The target is a restriction endonuclease type IV Mrr domain-containing protein from Actinomycetes.

Target sequence: MMRRARKAEQRRLQAEQQQLEAARQAQIREVQSREIARYHTMSPDEFERAIAYLCQRDGCTDVKVVGGAGDLGADVIATAPTGQRLVFQCKRYGPTHKVGSPDMQSFGGTCYTMHGADIPVLVTTSTFTQQAASYAAAQGICLYNADRLAGWATQTGSAPWQQATVPAA

Starting minibinder sequence: SLSPAERFRDLMRLMRVLQREARRLDSGNEVVRFFREARRHHTREFRQLFREAERRGDEREQAEVVRNMPRYVRMVIRRLAALSQ

A model of the two together, with the target as the first chain:
């Protein structure tokens, strides 16, 4: 009698913990979804400034938006808290317009030689084609799609310079 | 204490060692193919930038090349380690 009552209680507590975790994850997704929607309302120039803002917020120094003519694949440059040089290219695309190989190869061709990147980052409000992702993996380019950007922005995921052995967000 | 030319020569020697390691990777892998092509292309670009700076006597640009190239070399080493498993 008492063993059966104790087992029933234990199952009820486990179910409650699962429901609390599911509710927590739903809240995180809701906050992230609002941030993604906000980025999609931005112009390309506003998006670049938003990335610079995130760098400043998270302790980067020497944050510069590289604007104007003569852009060779860099939109934001910053020094991470770790001392590493970050070079960002920003692609504010609609949700179905994937970043493809031409965009990735353009950035990959200049981020090291022209901009001296330690951590080159391509950040988009959309996602990447498989071929673009393969090129990025080959070149050590850090990829931020809309979901990963939302995690960084809402502090529910990692910043680009925090990619070591950190558990998944 | 090393001159820019000496640093560049050392970096180029290291890139040749890394080239040999890269040739051992499975070229049937698309990421490996991109890595080998891109590494070869960047090695050529760094060499061209440095040789042009030397020809012009541009010490600032020489220093910039030898400052940027180790960052790229570090990325190549990390990619080789990741692609070798």
């Amino acid at each position: 009698m008492m063993r059966r009552a104790r087992k029933a209680e234990q199952r009820r507590l486990q179910a409650e913990q699962q429901q609390l975790e599911a509710a927590r994850q739903a809240q995180i997704r809701e906050v992230q979804s609002r941030e993604i929607a906000r980025y999609h309302t931005m112009s390309p120039d506003e998006f670049e400034r938003a990335i610079a803002y995130l760098c400043q917020r998270d302790g980067c120094t020497d944050v510069k938006v590289v604007g104007g003519a003569g852009d060779l694949g860099a939109d934001v440059i910053a020094t991470a808290p770790t001392g590493q040089r970050l070079v960002f290219q920003c692609k504010r695309y609609g949700p179905t317009h994937k970043v493809g190989s031409p965009d990735m190869q353009s950035f990959g061709g200049t981020c090291y030689t022209m901009h001296g990147a330690d951590i080159p980052v391509l950040v988009t409000t959309s996602t990447f084609t498989q071929q673009a992702a393969s090129y990025a993996a080959a070149q050590g380019i850090c990829l931020y799609n809309a979901d990963r950007l939302a995690g960084w922005a809402t502090q529910t995921g990692s910043a680009p310079w925090q990619q070591a052995t950190v558990p998944a967000a | 204490s090393l001159s820019p030319a000496e640093r560049f020569r050392d970096l180029m020697r290291l890139m040749r060692v890394l080239q040999r390691e890269a040739r051992r990777l499975d070229s049937g892998n698309e990421v490996v193919r991109f890595f080998r092509e891109a590494r070869r292309h960047h090695t050529r670009e760094f060499r061209q930038l440095f040789r042009e700076a030397e020809r012009r006597g541009d010490e600032r640009e020489q220093a910039e090349v030898v400052r940027n190239m180790p960052r790229y070399v570090r990325m190549v080493i990390r990619r080789l380690a990741a692609l070798s498993q």

All structures and shifts in binding described here are computed from modelled interfaces, and none has been measured.

The first trial is R74→L in helix 3 of the binder, where the arginine forms a salt bridge with the target's D118. The variant comes out about level in the prediction, so the starting design remains the parent sequence, the best so far and the basis for the next change. L74 makes no lasting contact with the target, which suggests that this salt bridge is worth little on balance.

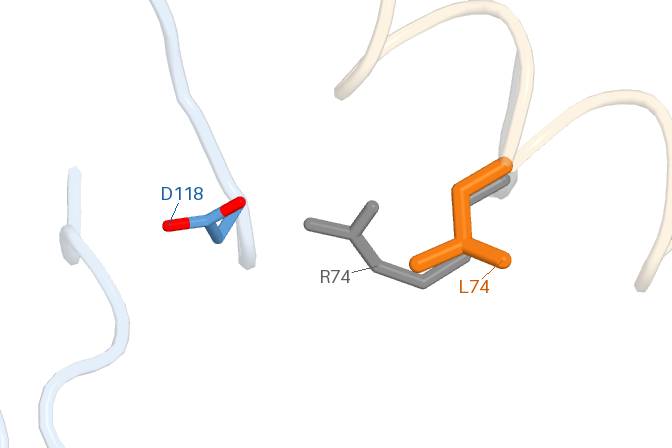
R74→L beside the target's D118, with the old side chain in gray, the new one in orange and the target in blue. Each close-up shows one of several predicted models, with close polar atoms joined by dashes; only those that persist from model to model count as bonds in the text.

Trial 2 makes A38→G in helix 2, removing a methyl group that rests on the target's Q139. The change is favored by the calculation and is kept. G38 only grazes Q139, which gives up its hydrogen bond with the binder's H42 and forms one with the backbone of the binder's F34. The binder's E30 also gains a hydrogen bond to target S134. Glycine usually costs a helix some stability, so the extra room may compensate by letting helix 2 settle better around Q139.

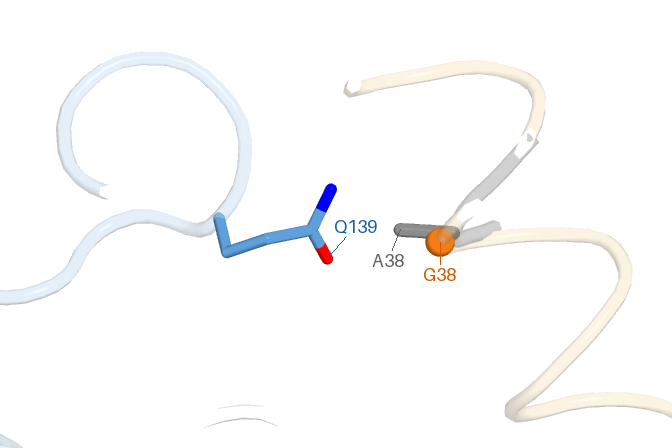
A38→G next to the target's Q139.

In trial 3, V76→M replaces a helix 3 valine that has no stable contact with the target. The variant is expected to be a much weaker binder and is dropped. The methionine finds no stable contact here either, so the contacts leave this loss unexplained.

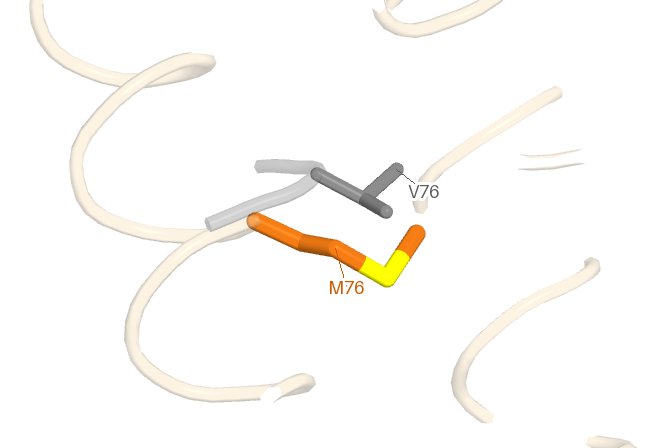
V76→M, with no target residue near enough to be drawn.

Trial 4 combines F46→N/R71→L. In helix 2, F46 lies against the target's T113. In helix 3, R71 hydrogen-bonds to the backbone of target G116 and pairs with D118, although it also sits near the like charge of R85. The pair is strongly disfavored by the calculation, and the binder can no longer be placed reliably. Losing a hydrophobic contact and a polar anchor together is a plausible cause, but their shares cannot be separated.

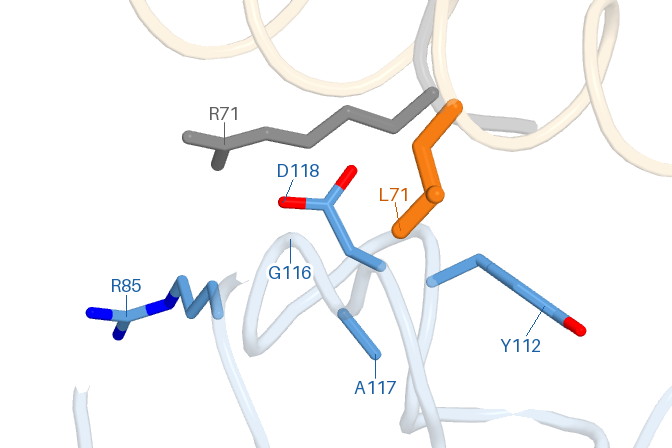
R71→L overlaid on the parent's pose, among target residues R85, G116 and D118.

V31→F, in trial 5, enlarges a helix 2 side chain nestled against the target's S134, A137 and A138. It comes out far behind in the prediction. F31 still reaches the two alanines but loses S134, as does the neighbouring binder residue E30. These small target residues probably offer a shallow surface, where an aromatic ring props the helix away.

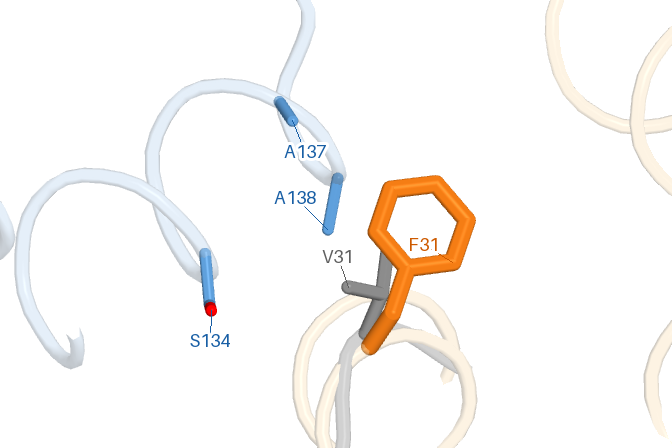
V31→F facing S134, A137 and A138 of the target.

Trial 6 tests H42→N in helix 2, where the histidine hydrogen-bonds to the backbone of target G108 and leans on Y112. This is computed to be favorable, and N42 joins G38 in the parent sequence. The asparagine preserves the bond to G108 and now lies against target T113, although the hydrogen bonds gained in trial 2 disappear. A compact amide may simply reach that backbone with less crowding than a ring does.

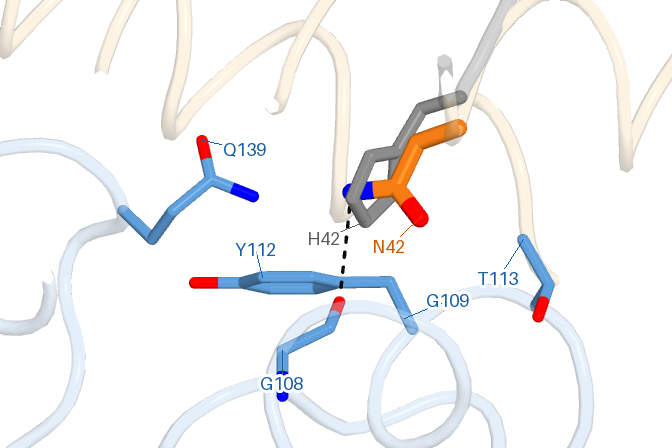
H42→N with the target's G108, Y112, T113 and Q139.

In trial 7 the change is F35→L, at a helix 2 position that only brushes the target's A138 and Q139. The result is expected to be a far weaker binder. Leucine brushes the same two residues, so the contacts offer no explanation. Perhaps the phenyl ring matters for the packing of the binder's own helices.

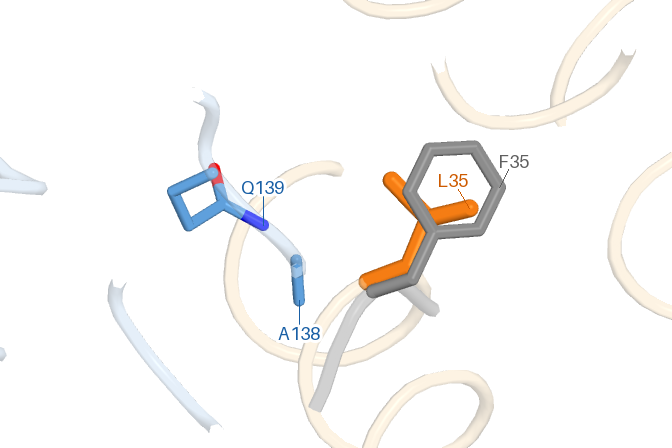
F35→L near target residues A138 and Q139.

Trial 8 alters helix 3 with I77→R/R79→Q. I77 has no persistent target contact, while R79 rests on the target's A138. The variant comes out behind in the prediction and is set aside. R77 remains out of contact, Q79 hydrogen-bonds to the backbone of target A137, and the binder's R39 bonds to target Q139. However, the binder's N42 loses its bond to G108, and its M75 leaves Q139 and G140. Those losses may outweigh the gains, and either change could be responsible.

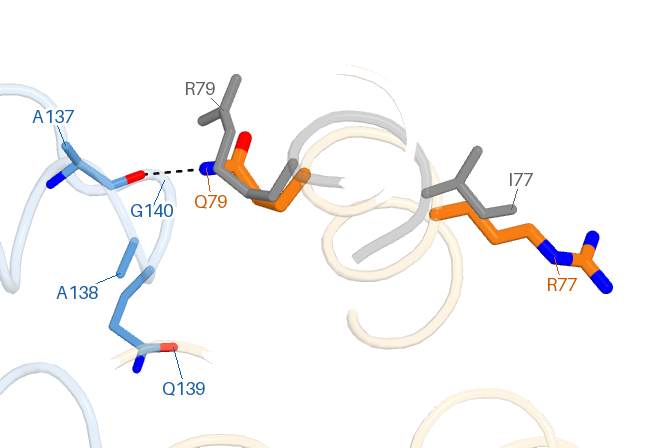
I77→R/R79→Q alongside the target's A137 to G140.

Trial 9, N68→Y/Y72→Q, is also in helix 3, where N68 touches the target's G116 and Y72 lies against its Y112. The combination is computed to be highly unfavorable and yields no dependable binding geometry. A tyrosine may be too large for the close approach to G116, and glutamine gives up an aromatic contact, but neither effect is tested alone.

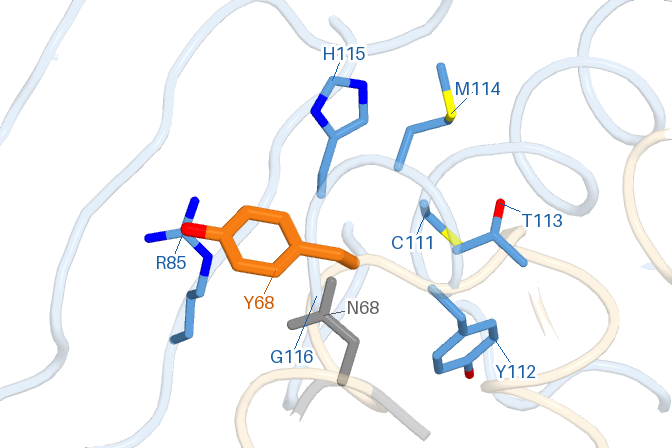
N68→Y superimposed on the parent's pose, near target R85 and C111 to G116.

F34→L/F35→M, in trial 10, replaces adjacent rings in helix 2. F34 spreads across the target's Q131, S134 and Y135, while F35 skims A138 and Q139. The calculation disfavors this by a wide margin. L34 retains only S134, and M35 just reaches A138. The smaller footprint at 34 probably hurts, though trial 7 shows that replacing F35 can be costly by itself.

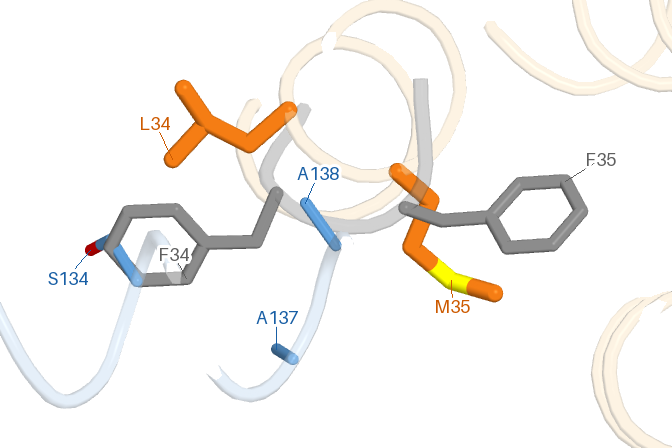
F34→L/F35→M by target S134, A137 and A138, with the old binder laid onto the new pose.

Trial 11 brings N42→Q/M75→I. N42 holds the target's G108 backbone and touches T113, and M75, in helix 3, spans target Y112, Q139 and G140. This variant is expected to be a weaker binder. Q42 still bonds to G108 and adds a bond to Q139, while I75 sits on Y112 and D118. The whole binder shifts, pulling its V31 off A138 and its F34 off Q131 and S134. Either the longer amide or the branched isoleucine could drive the shift, and the extra hydrogen bond apparently does not repay the lost packing.

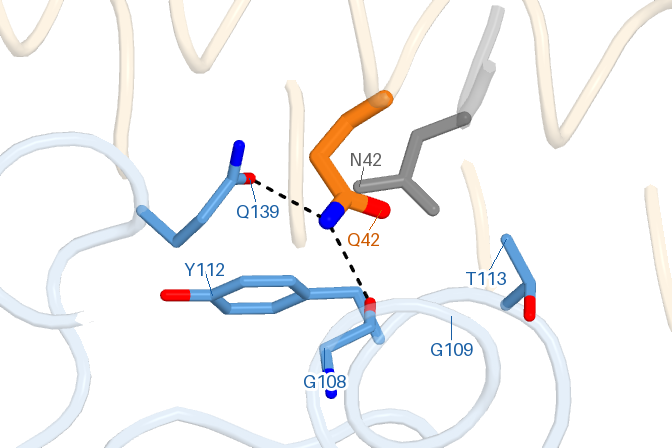
N42→Q among the target's G108, Y112, T113 and Q139.

In trial 12, N42→P/R79→L replaces the asparagine bonded to target G108 and the arginine lying on target A138. It falls far behind in the prediction, with no trustworthy placement of the binder. Proline is the natural suspect, since it cannot donate that hydrogen bond and tends to break helices, but the leucine may contribute too.

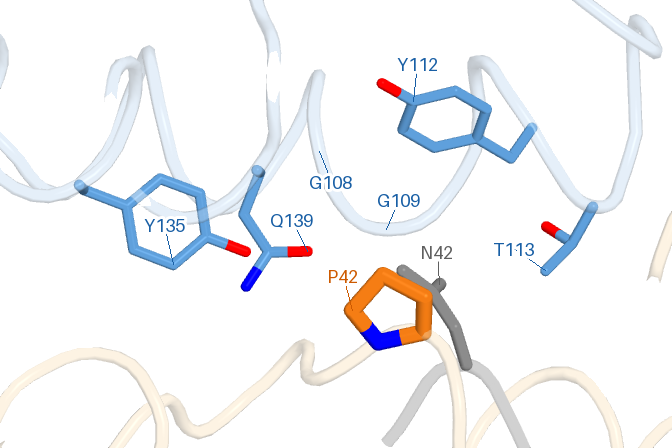
N42→P with target residues including G108, G109, Y112 and T113.

Trial 13 changes F34→T alone, removing the ring that covers the target's Q131, S134 and Y135. This is computed to be unfavorable. T34 touches Y135 and A138 and its backbone bonds to Q139, but farther along the helix the binder's N42 lets go of G108. A small branched side chain seems a poor substitute for the ring's broad surface.

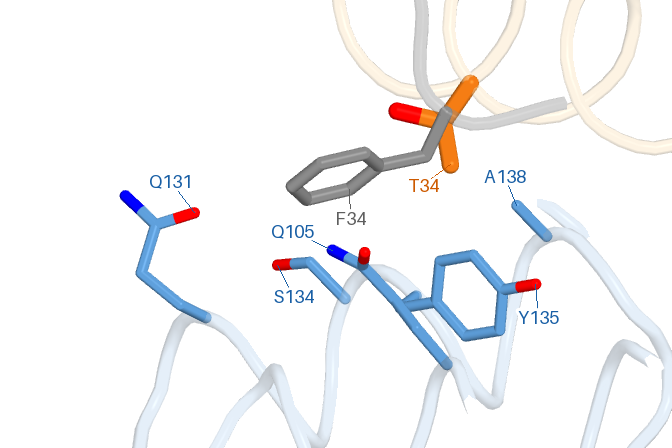
F34→T opposite the target's Q131, S134, Y135 and A138.

With F35→Y, trial 14 adds a hydroxyl to the ring that lightly touches target A138 and Q139. The change is heavily disfavored by the calculation. Y35 makes the same glancing contacts, yet in helix 3 the binder's M75 loses Q139 and G140, and its R79 loses A138. Taken with the leucine result, this suggests that position 35 is closely fitted to phenylalanine and helps set how the two helices meet the target.

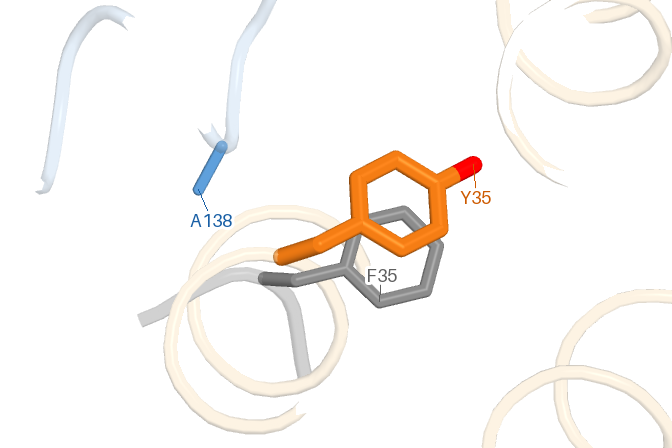
F35→Y beside the target's A138.

Trial 15 pairs R39→M/R79→Q. R39, in helix 2, is in marginal contact with target Q139, and R79 rests on A138. The variant is expected to be a stronger binder and becomes the parent sequence. M39 stays marginal, Q79 hydrogen-bonds to the backbone of target A137 and A138, and the backbone of the binder's F34 regains its bond to Q139. Glutamine plausibly suits the exposed backbone near the end of this target helix. It was also present in trial 8, so the accompanying change matters: R77 may have hurt there, M39 may help here, or both.

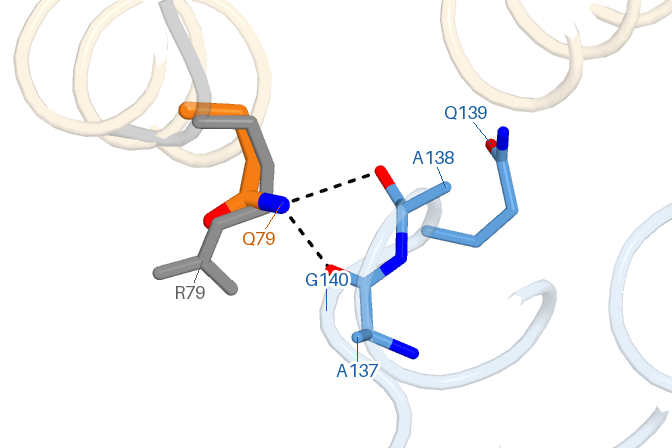
R79→Q with target residues A137, A138, Q139 and G140.

In trial 16, P70→T/V76→M changes two helix 3 residues, neither in sustained contact with the target. The pair comes out ahead in the prediction, and both are carried forward. T70 stays off the target, while M76 settles against its Q139. The binder's E30 gains hydrogen bonds to target Q131 and S134, as its F34 loses the backbone bond to Q139 and its R74 the salt bridge to D118. V76→M alone was very unfavorable in trial 3, so context evidently matters. Removing the proline may relax helix 3 and bring the methionine within reach, though the other changes kept since then could also play a part.

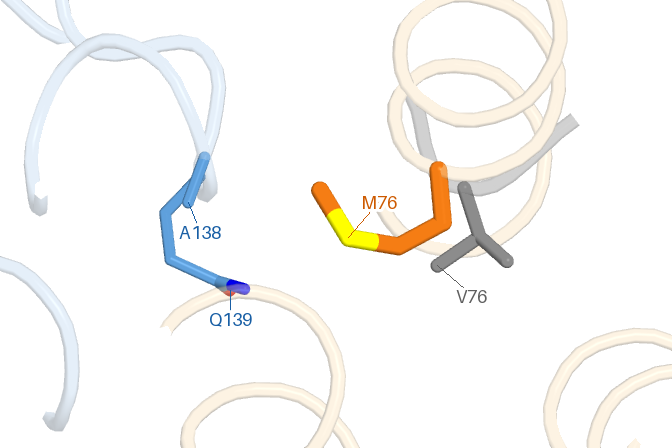
V76→M close to the target's A138 and Q139.

Trial 17 makes N42→Y/F46→L in helix 2, where N42 bonds to the target's G108 and touches T113, and F46 covers Y112 and T113. The variant is expected to be a much weaker binder, and its position on the target is uncertain. Tyrosine may overfill the space beside G108 while leucine offers less surface, but the trial cannot distinguish these effects.

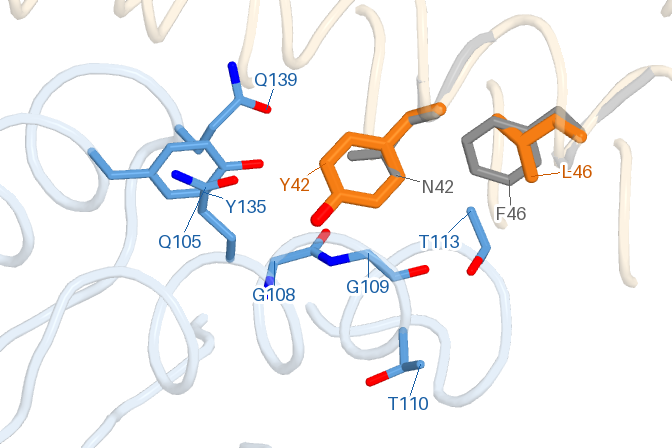
N42→Y/F46→L laid over the parent's pose, near target G108, G109, T113 and Y135.

Trial 18 is Q79→L, at the helix 3 glutamine that now bonds to the backbone of target A137 and touches G140. It is disfavored by the calculation, so the glutamine stays. L79 reaches target Q139 and V166, but its side chain cannot hydrogen-bond. The binder's E30 also loses its bond to Q131, and its V31 leaves A137. The new hydrophobic contacts appear not to make up for the lost backbone bond.

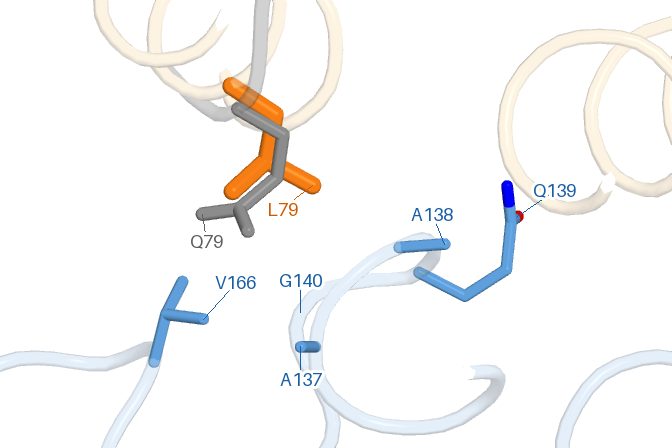
Q79→L amid the target's A137 to G140 and V166.

The best design overall is the one from trial 16. It carries A38→G/R39→M/H42→N/P70→T/V76→M/R79→Q, has a confidently modelled interface, and is expected to be a much stronger binder than the starting design.

Final sequence: SLSPAERFRDLMRLMRVLQREARRLDSGNEVVRFFREGMRHNTREFRQLFREAERRGDEREQAEVVRNMTRYVRMMIRQLAALSQ

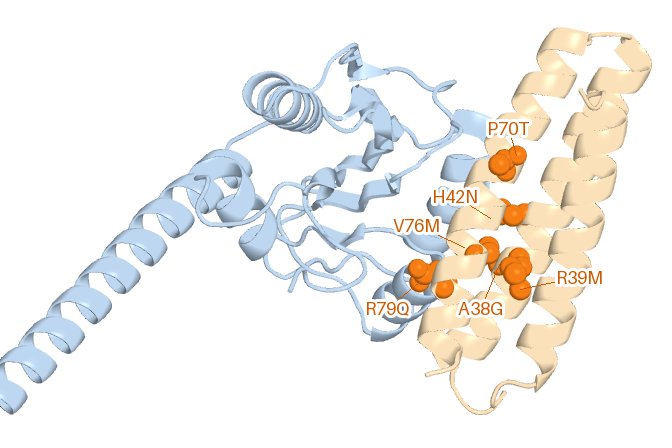
The final complex, with the target in pale blue, the binder in pale orange and side chains that differ from the start as orange spheres.

Against this target, the predictions favor two binder helices that combine close hydrophobic packing with hydrogen bonds to the target's backbone. On helix 2, that means a compact valine at 31 against target S134, A137 and A138, a phenylalanine at 34 over S134 and Y135, and another at 35, despite its modest direct contact. Glycine is preferred to alanine at 38, beside target Q139, and a short amide at 42 suits the G108 backbone. The binder's E30 adds hydrogen bonds at one end of this face, while its F46 and L49 cover target Y112 to M114 at the other.

On helix 3, the favored design has R71 engaging the target's G116 and D118, Y72 and M75 against its Y112, and Q79 bonded to its A137 backbone. The support for binder positions 46, 68, 71, 72 and 75 comes from paired changes, so their individual weights are unknown. Likewise, M39, T70 and M76 are favored only in combination, while the R74 salt bridge looks dispensable.

The predictions argue against an aromatic ring at 31, a smaller side chain at 34, even conservative replacements at 35, and leucine in place of glutamine at 79. Less certainly, because they were tried only in pairs, proline or a bulky tyrosine at 42 and the removal of R71 or Y72 are also best avoided.